Scientist: The target is a PAAR domain-containing protein from a Verrucomicrobiaceae bacterium, possibly just one domain of it.

Target sequence: MPSFKITRVGDNLSHGAVVITGESIRKVEGKKVARRGDLISCPLHGVQPIISTISTPVKTTGPQTSHIASTAACGAILITGSDLTKLDK

Starting minibinder: SNHMSEEERRMAAHKMMVKIFLKYVSPDDDEANVREAAEIDQEIFEAIIAGDRKGALRALERRAKHVKNPKDREEMVAEYKKVIDKFIPQ

Computed backbone of the complex, before any changes:
């Protein structure tokens, strides 16, 4: 079973949407890592925030890192991510 | 020639615009600046879809102010104008 690929600026969602913002510090393969609260651009629904991530056992003081299957407010689902960097379950 | 469906036109225009947005967003831009630029890009996009060339160009003027490097600004504006011309032919 593949682990959860970390998603970054430029990754695709359903709806034809694309991640357009990410954290300023951490980058994966030169692209800013996306988090809950980061923005996607949806051709159907406009600019929308990432509002949920798949449940993770680790809590942090900052916004949760997004990953494949994270969801934007319009219902778009993240479908691409890093092949090299993954979140632990 | 073949005309795109409304949906195909919307998807194609969006893909081109997002590519431009991502190319010219600086890693050093603060979050508020990037969020505002994204909202203006949405205005440009919707104007393109509506066939409103003047509205798209006015929004593009505001978008240009978010790119501080003059060379990058000029290049980005030219790229957006190509999208406008492609999807709002004269």
């Amino acid at each position: 079973m593949p682990s959860f690929k970390i998603t970054r600026v430029g990754d695709n969602l359903s709806h034809g949407a694309v991640v357009i913002t990410g954290e300023s510090i951490r980058k994966v393969e030169g692209k800013k890592v996306a988090r809950r609260g980061d923005l996607i651009s949806c051709p159907l629904h406009g600019v929308q925030p990432i509002i949920s991530t798949i449940s993770t056992p680790v809590k942090t003081t900052g916004p949760q890192t997004s990953h494949i299957a994270s969801t934007a407010a319009c219902g778009a689902i993240l479908i691409t991510g890093s092949d090299l960097t993954k979140l632990d379950k | 020639s073949n005309h795109m469906s409304e949906e195909e036109r919307r998807m194609a225009a969006h893909k081109m615009m997002v590519k431009i947005f991502l190319k010219y967003v600086s890693p050093d831009d603060d979050e508020a600046n990037v969020r505002e630029a994204a909202e203006i890009d949405q205005e440009i996009f919707e104007a393109i879809i509506a066939g409103d060339r003047k509205g798209a160009l006015r929004a593009l003027e505001r978008r240009a102010k978010h790119v501080k490097n003059p060379k990058d600004r000029e290049e980005m504006v030219a790229e957006y104008k190509k999208v406008i011309d492609k999807f709002i032919p004269q």

How does this design sit?

Colleague: It lays its first two helices against the target. In helix 1, R10, M11 and H14 gather around target P43, with hydrogen bonds from R10 to that proline's backbone and from H14 to target S41. Binder V18 meets target V18, while binder F21 and L22 cover target I20. In helix 2, binder E31 forms a salt bridge with target R35, and the binder's own R35 lies against target L39 and hydrogen-bonds to the backbone of target G37. Binder Q42 and F45 rest on target G46 and P43, respectively. These structures and all the binding effects are model predictions, so experiments might show something different.

Scientist: What happens in the first round, with F21P/L22A/D29Q?

Colleague: The design is predicted to bind much more weakly, and the model cannot place it reliably. Proline could disrupt helix 1, and alanine offers target I20 less surface than leucine. Binder D29, in a loop, only grazes target K32 beforehand. The three effects cannot be separated.

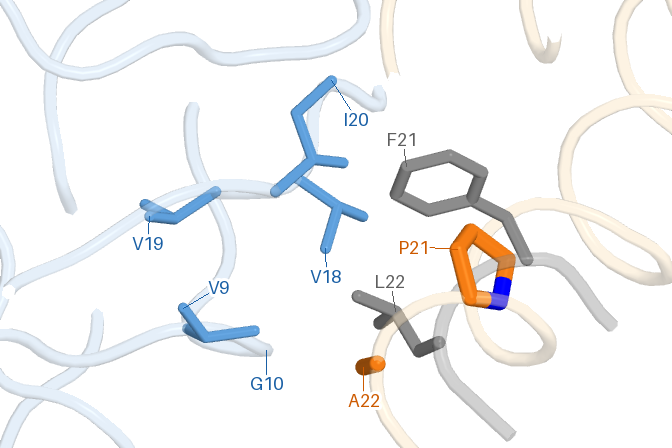
L22A and F21P near target V18 and I20, with old side chains in gray, new ones in orange and target residues in blue. The close-ups each come from a single predicted structure, whose polar contacts are dashed; the description keeps to bonds found in a majority of the models.

Scientist: And H14N?

Colleague: It ranks lower, and its placement is uncertain. The histidine hydrogen-bonds to target S41 and lies against target C42 and P43. Asparagine can hydrogen-bond too, but is smaller and may give too little contact in this design.

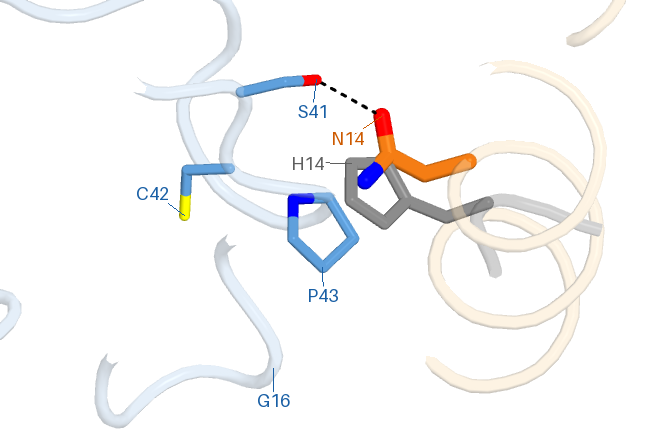
H14N beside target S41, C42 and P43.

Scientist: What about E7I/R10M/H14F?

Colleague: Predicted affinity falls sharply, with no dependable binding geometry. Binder E7 has no lasting contact to lose, but methionine and phenylalanine cannot make the side-chain hydrogen bonds that R10 and H14 offer target P43 and S41. That loss is a plausible cause.

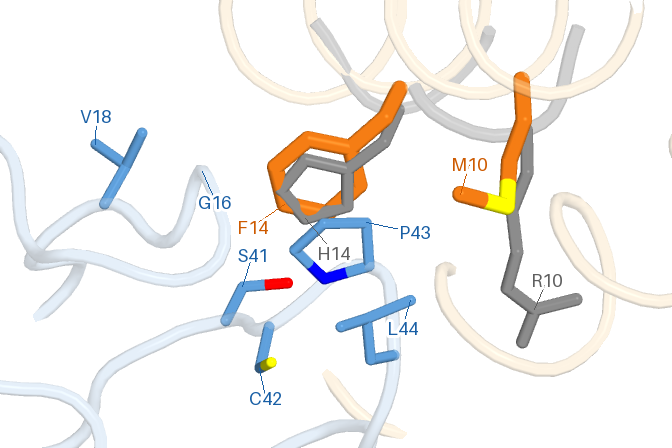
H14F and R10M near target S41, P43 and L44.

Scientist: How does H14N/R35H/E39F fare?

Colleague: The predicted effect is positive, and this becomes the running best. Binder N14 keeps a hydrogen bond to target S41. Binder H35 gives up the bond to target G37 but touches target T21 as well as L39. Where the glutamate only brushes target V47, binder F39 covers target L39 and V47, a natural match of hydrophobic side chains. Binder Q42 also gains a bond to the backbone of target V47. Since H14N alone ranks lower, the gain probably depends on one or both helix 2 substitutions.

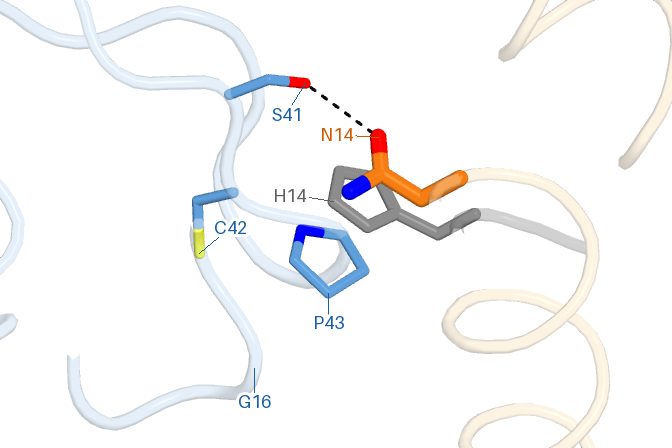
H14N with target G16, S41, C42 and P43.

Scientist: From there, what does R10M/H35Y/A38V do?

Colleague: It ranks far lower, and the model finds no convincing arrangement. Binder R10's hydrogen bond to target P43 is no longer possible. Tyrosine and valine also add bulk to helix 2 near target L39, which might crowd the interface.

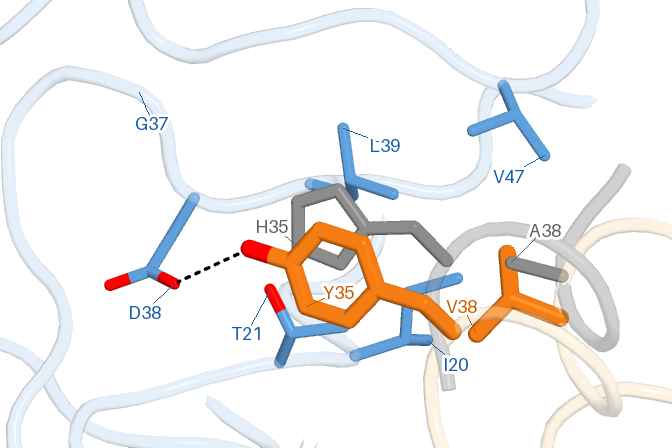
H35Y and A38V near target I20, T21, L39 and V47.

Scientist: And F21Y?

Colleague: Predicted affinity is about unchanged. Either ring rests on target I20, so the hydroxyl seems tolerated without adding much. Binder V34 picks up target T21, but the running best keeps F21.

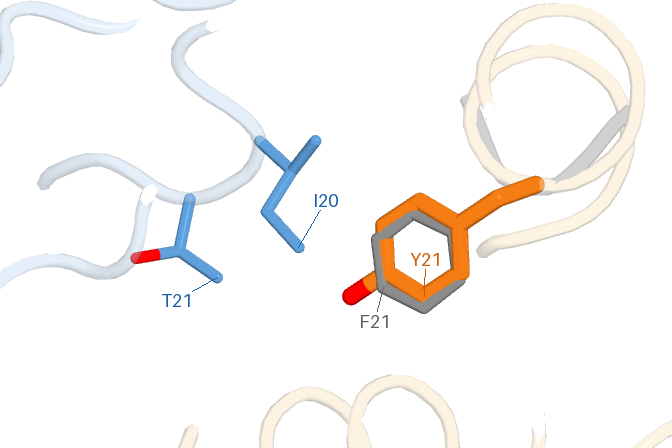
F21Y beside target I20 and T21.

Scientist: What comes of L22V/Q42I/V77I?

Colleague: The predicted effect is strongly negative, and the placement is unreliable. Valine may not reach target V9 and I20 as binder L22 does, and isoleucine cannot reproduce binder Q42's bond to the backbone of target V47. Binder V77, in helix 4, has no regular target contact.

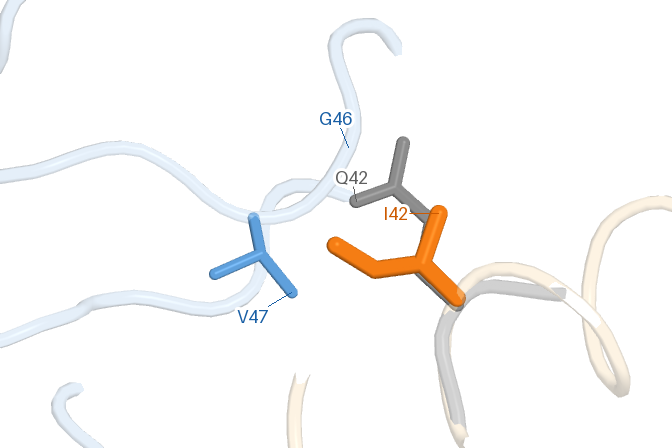
Q42I near target G46 and V47, with the variant laid onto the earlier design's pose.

Scientist: How about F21N/E31I/A38V?

Colleague: This variant is predicted to bind far more weakly. Binder N21 hardly reaches target I20, and binder I31 loses the salt bridge to target R35. Binder V38 does make closer contact with target I20 and V47 than alanine, but whether that helps or hurts is hidden among the losses.

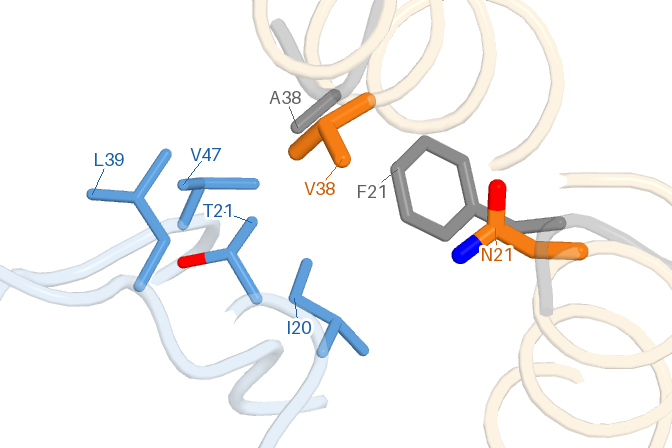
A38V and F21N with target I20, T21, L39 and V47.

Scientist: And V18L/H35N/F45R?

Colleague: It falls far down the ranking, without a trustworthy pose. Binder V18 sits against target V18 and I20, where leucine may fit differently. Asparagine offers target T21 and L39 less surface than binder H35, and arginine puts a charge where binder F45 meets target P43. Any of these could matter.

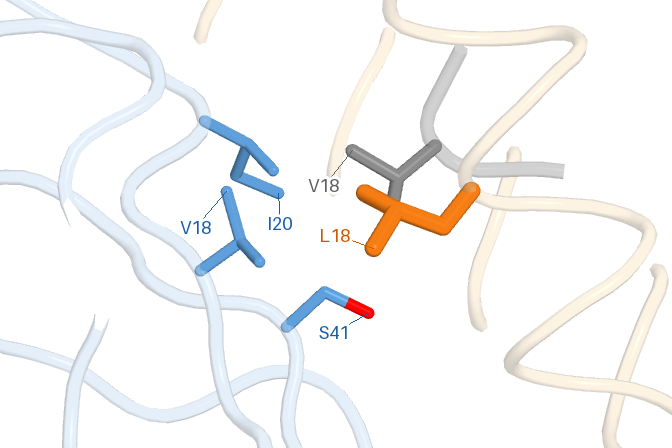
V18L near target V18, I20 and S41.

Scientist: What does E7V/Q42H/F45Y give?

Colleague: A large drop in predicted affinity, and the model cannot settle on a complex. In the running best, binder E7 touches target L44, Q42 bonds to target V47, and F45 meets target P43. Histidine may miss the glutamine's hydrogen bond, but no substitution is isolated here.

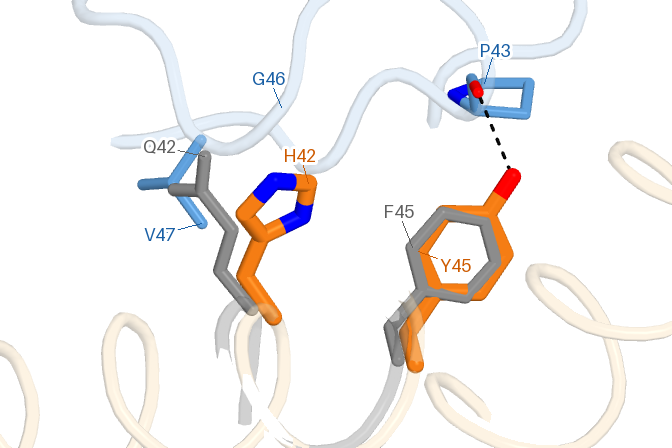
Q42H and F45Y near target P43, G46 and V47.

Scientist: What about D41K?

Colleague: The design is predicted to bind more tightly and takes over as the running best. The aspartate in helix 2 has no stable target contact, whereas the lysine hydrogen-bonds to target S41. Its longer reach probably allows this. Binder V34 also gains contact with target T21.

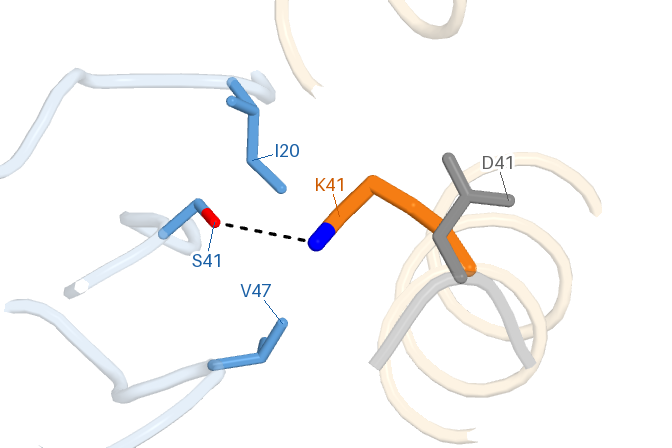
D41K with target I20, S41 and V47.

Scientist: And M11Y/E31N/K41L on that background?

Colleague: That ranks much lower. Binder Y11 extends from target P43 to H15 and L44, but binder N31 loses the salt bridge to target R35 and a bond to the backbone of target S24. Binder L41 cannot hydrogen-bond to target S41. The polar losses may outweigh the added surface.

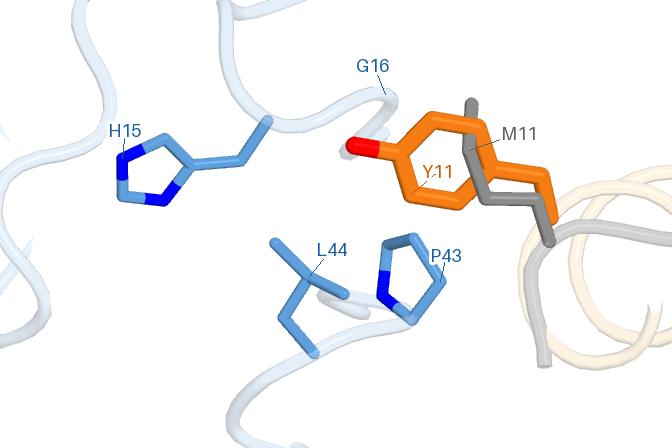
M11Y beside target H15, P43 and L44.

Scientist: How does R63L do?

Colleague: Predicted affinity rises, so it joins the running best. Neither residue at this helix 3 position keeps contact with the target. Elsewhere, binder S26 gains hydrogen bonds to target I20 and K32, and binder L22 shifts from target V9 to G10. Leucine might alter the binder's own packing, but the contacts do not directly explain the gain.

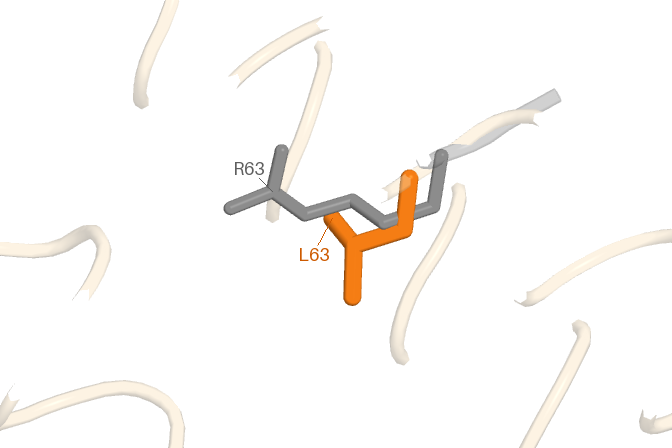
R63L, with no target residue close enough to be drawn.

Scientist: And K41Y?

Colleague: The predicted effect is neutral, and lysine stays. Tyrosine also hydrogen-bonds to target S41 and adds contact with target V47, while binder N14 loses its bond to the backbone of target S41. Reaching the serine with a polar group seems to matter more than carrying a positive charge.

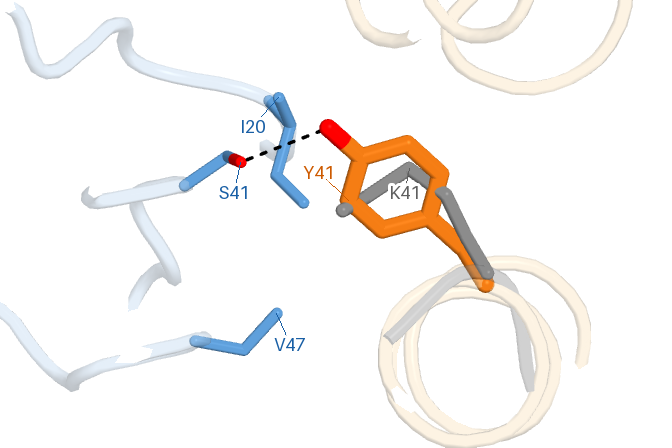
K41Y near target I20, S41 and V47.

Scientist: What does R10M do by itself?

Colleague: It is predicted to bind more weakly and is not kept. Here binder R10 rests against target P43, while methionine only skims target P43 and L44. Arginine's length may be what maintains this edge of the interface.

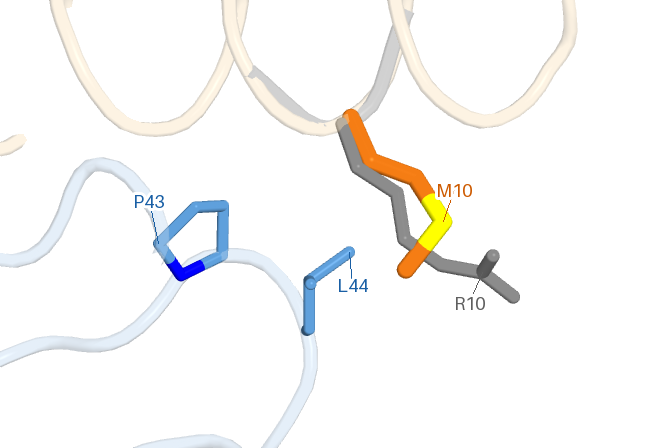
R10M beside target P43 and L44.

Scientist: And A38D?

Colleague: Predicted affinity falls steeply. The alanine sits lightly by target I20, L39 and V47, and the aspartate presses against I20. Binder N14 loses its hydrogen bonds to target S41, and binder V34 leaves target T21. A larger, charged group on this hydrophobic patch probably unsettles both helices.

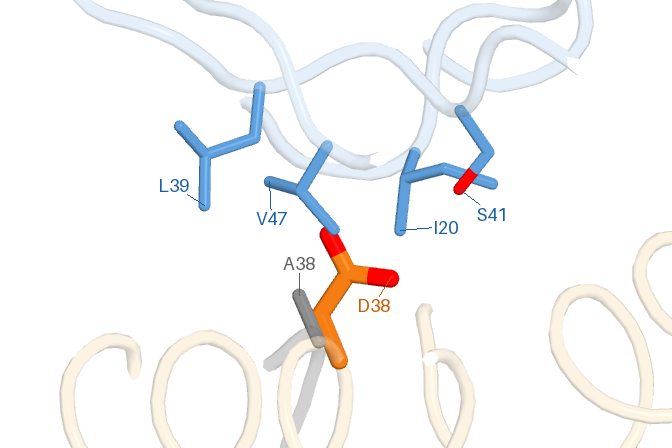
A38D among target I20, L39, S41 and V47.

Scientist: What about N14E?

Colleague: The predicted effect is strongly negative, with no well-defined placement. Binder N14 hydrogen-bonds to both the side chain and backbone of target S41. Glutamate is longer, negatively charged and has no side-chain donor, so it likely cannot reproduce that arrangement.

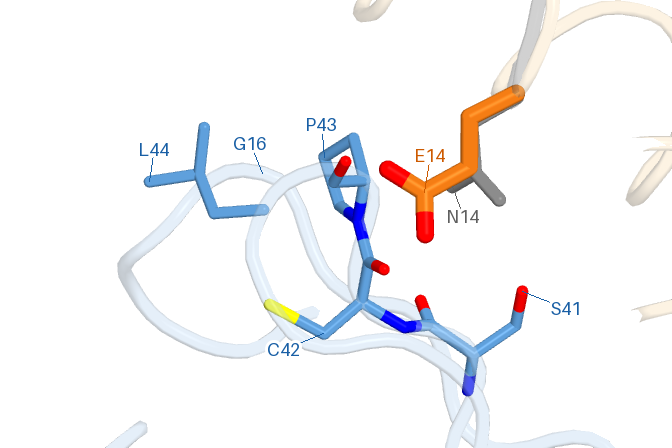
N14E near target S41, C42 and P43, with the variant laid onto the earlier design's pose.

Scientist: How does E31D compare?

Colleague: It ranks about level, so the running best retains E31. Both acids touch target E23 and hydrogen-bond to target S24. The shorter one swaps the salt bridge with target R35 for one with target K32, which suggests either basic partner will serve.

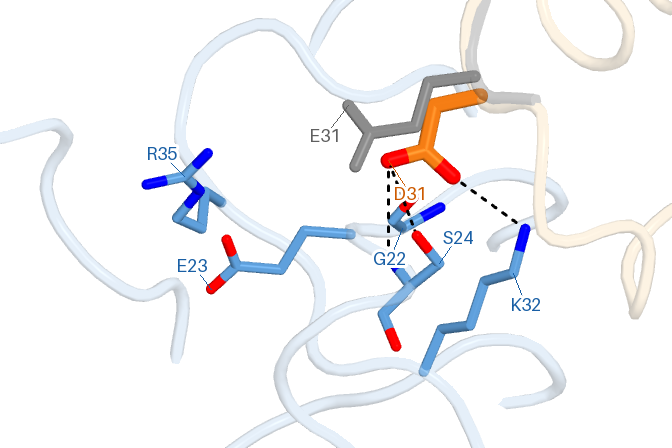
E31D with target E23, S24, K32 and R35.

Scientist: And D28S?

Colleague: Predicted affinity holds steady, and D28 stays. This binder loop residue hydrogen-bonds to target K32 through its own backbone, which serine does equally well.

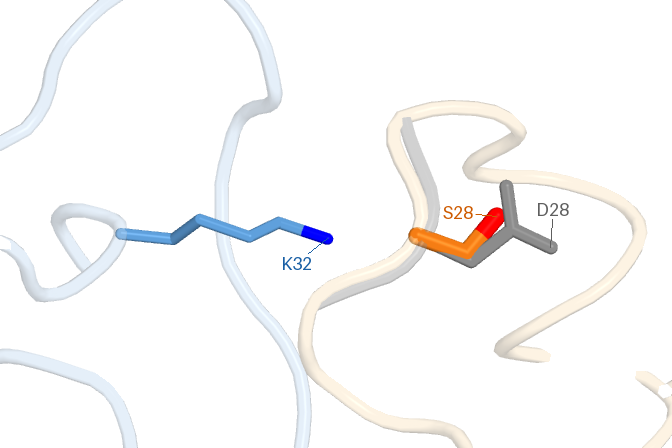
D28S beside target K32.

Scientist: Which design is best overall?

Colleague: The one carrying H14N/R35H/E39F/D41K/R63L. It ranks far above the start, and its interface is predicted with confidence.

Final sequence: SNHMSEEERRMAANKMMVKIFLKYVSPDDDEANVHEAAFIKQEIFEAIIAGDRKGALRALERLAKHVKNPKDREEMVAEYKKVIDKFIPQ

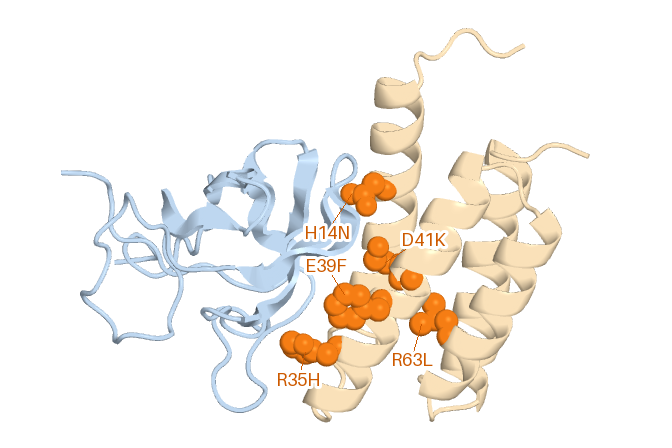
The final complex, with the target in pale blue, the binder in pale orange and side chains that differ from the start as orange spheres.

Scientist: So what does this target want from a binder?

Colleague: The predictions favor hydrophobic cover for target I20, L39 and V47, bordered by polar contacts. Binder V18, L22 and an aromatic ring at 21 cover target I20. Binder F39 covers target L39 and V47, with H35 alongside on target T21, though those two arrive together and share any credit. Binder position 38 does best as a small alanine.

Around target S41, the predictions favor a neutral hydrogen-bonding residue at binder position 14, with asparagine succeeding only alongside the helix 2 substitutions, and a long donor such as lysine or tyrosine at 41. Binder R10 rests on target P43, and Q42 on target G46 and V47. An acid at binder position 31 suits target R35 or K32, while the neighboring loop binds largely through its backbone. Away from the interface, leucine is favored at binder position 63, for unclear reasons.

The clearest things to avoid in the binder are an acid at 14 or 38 and methionine at 10. Losing the ring at 21, the acid at 31 or the glutamine at 42 also looks unfavorable, though that evidence comes only from combined substitutions.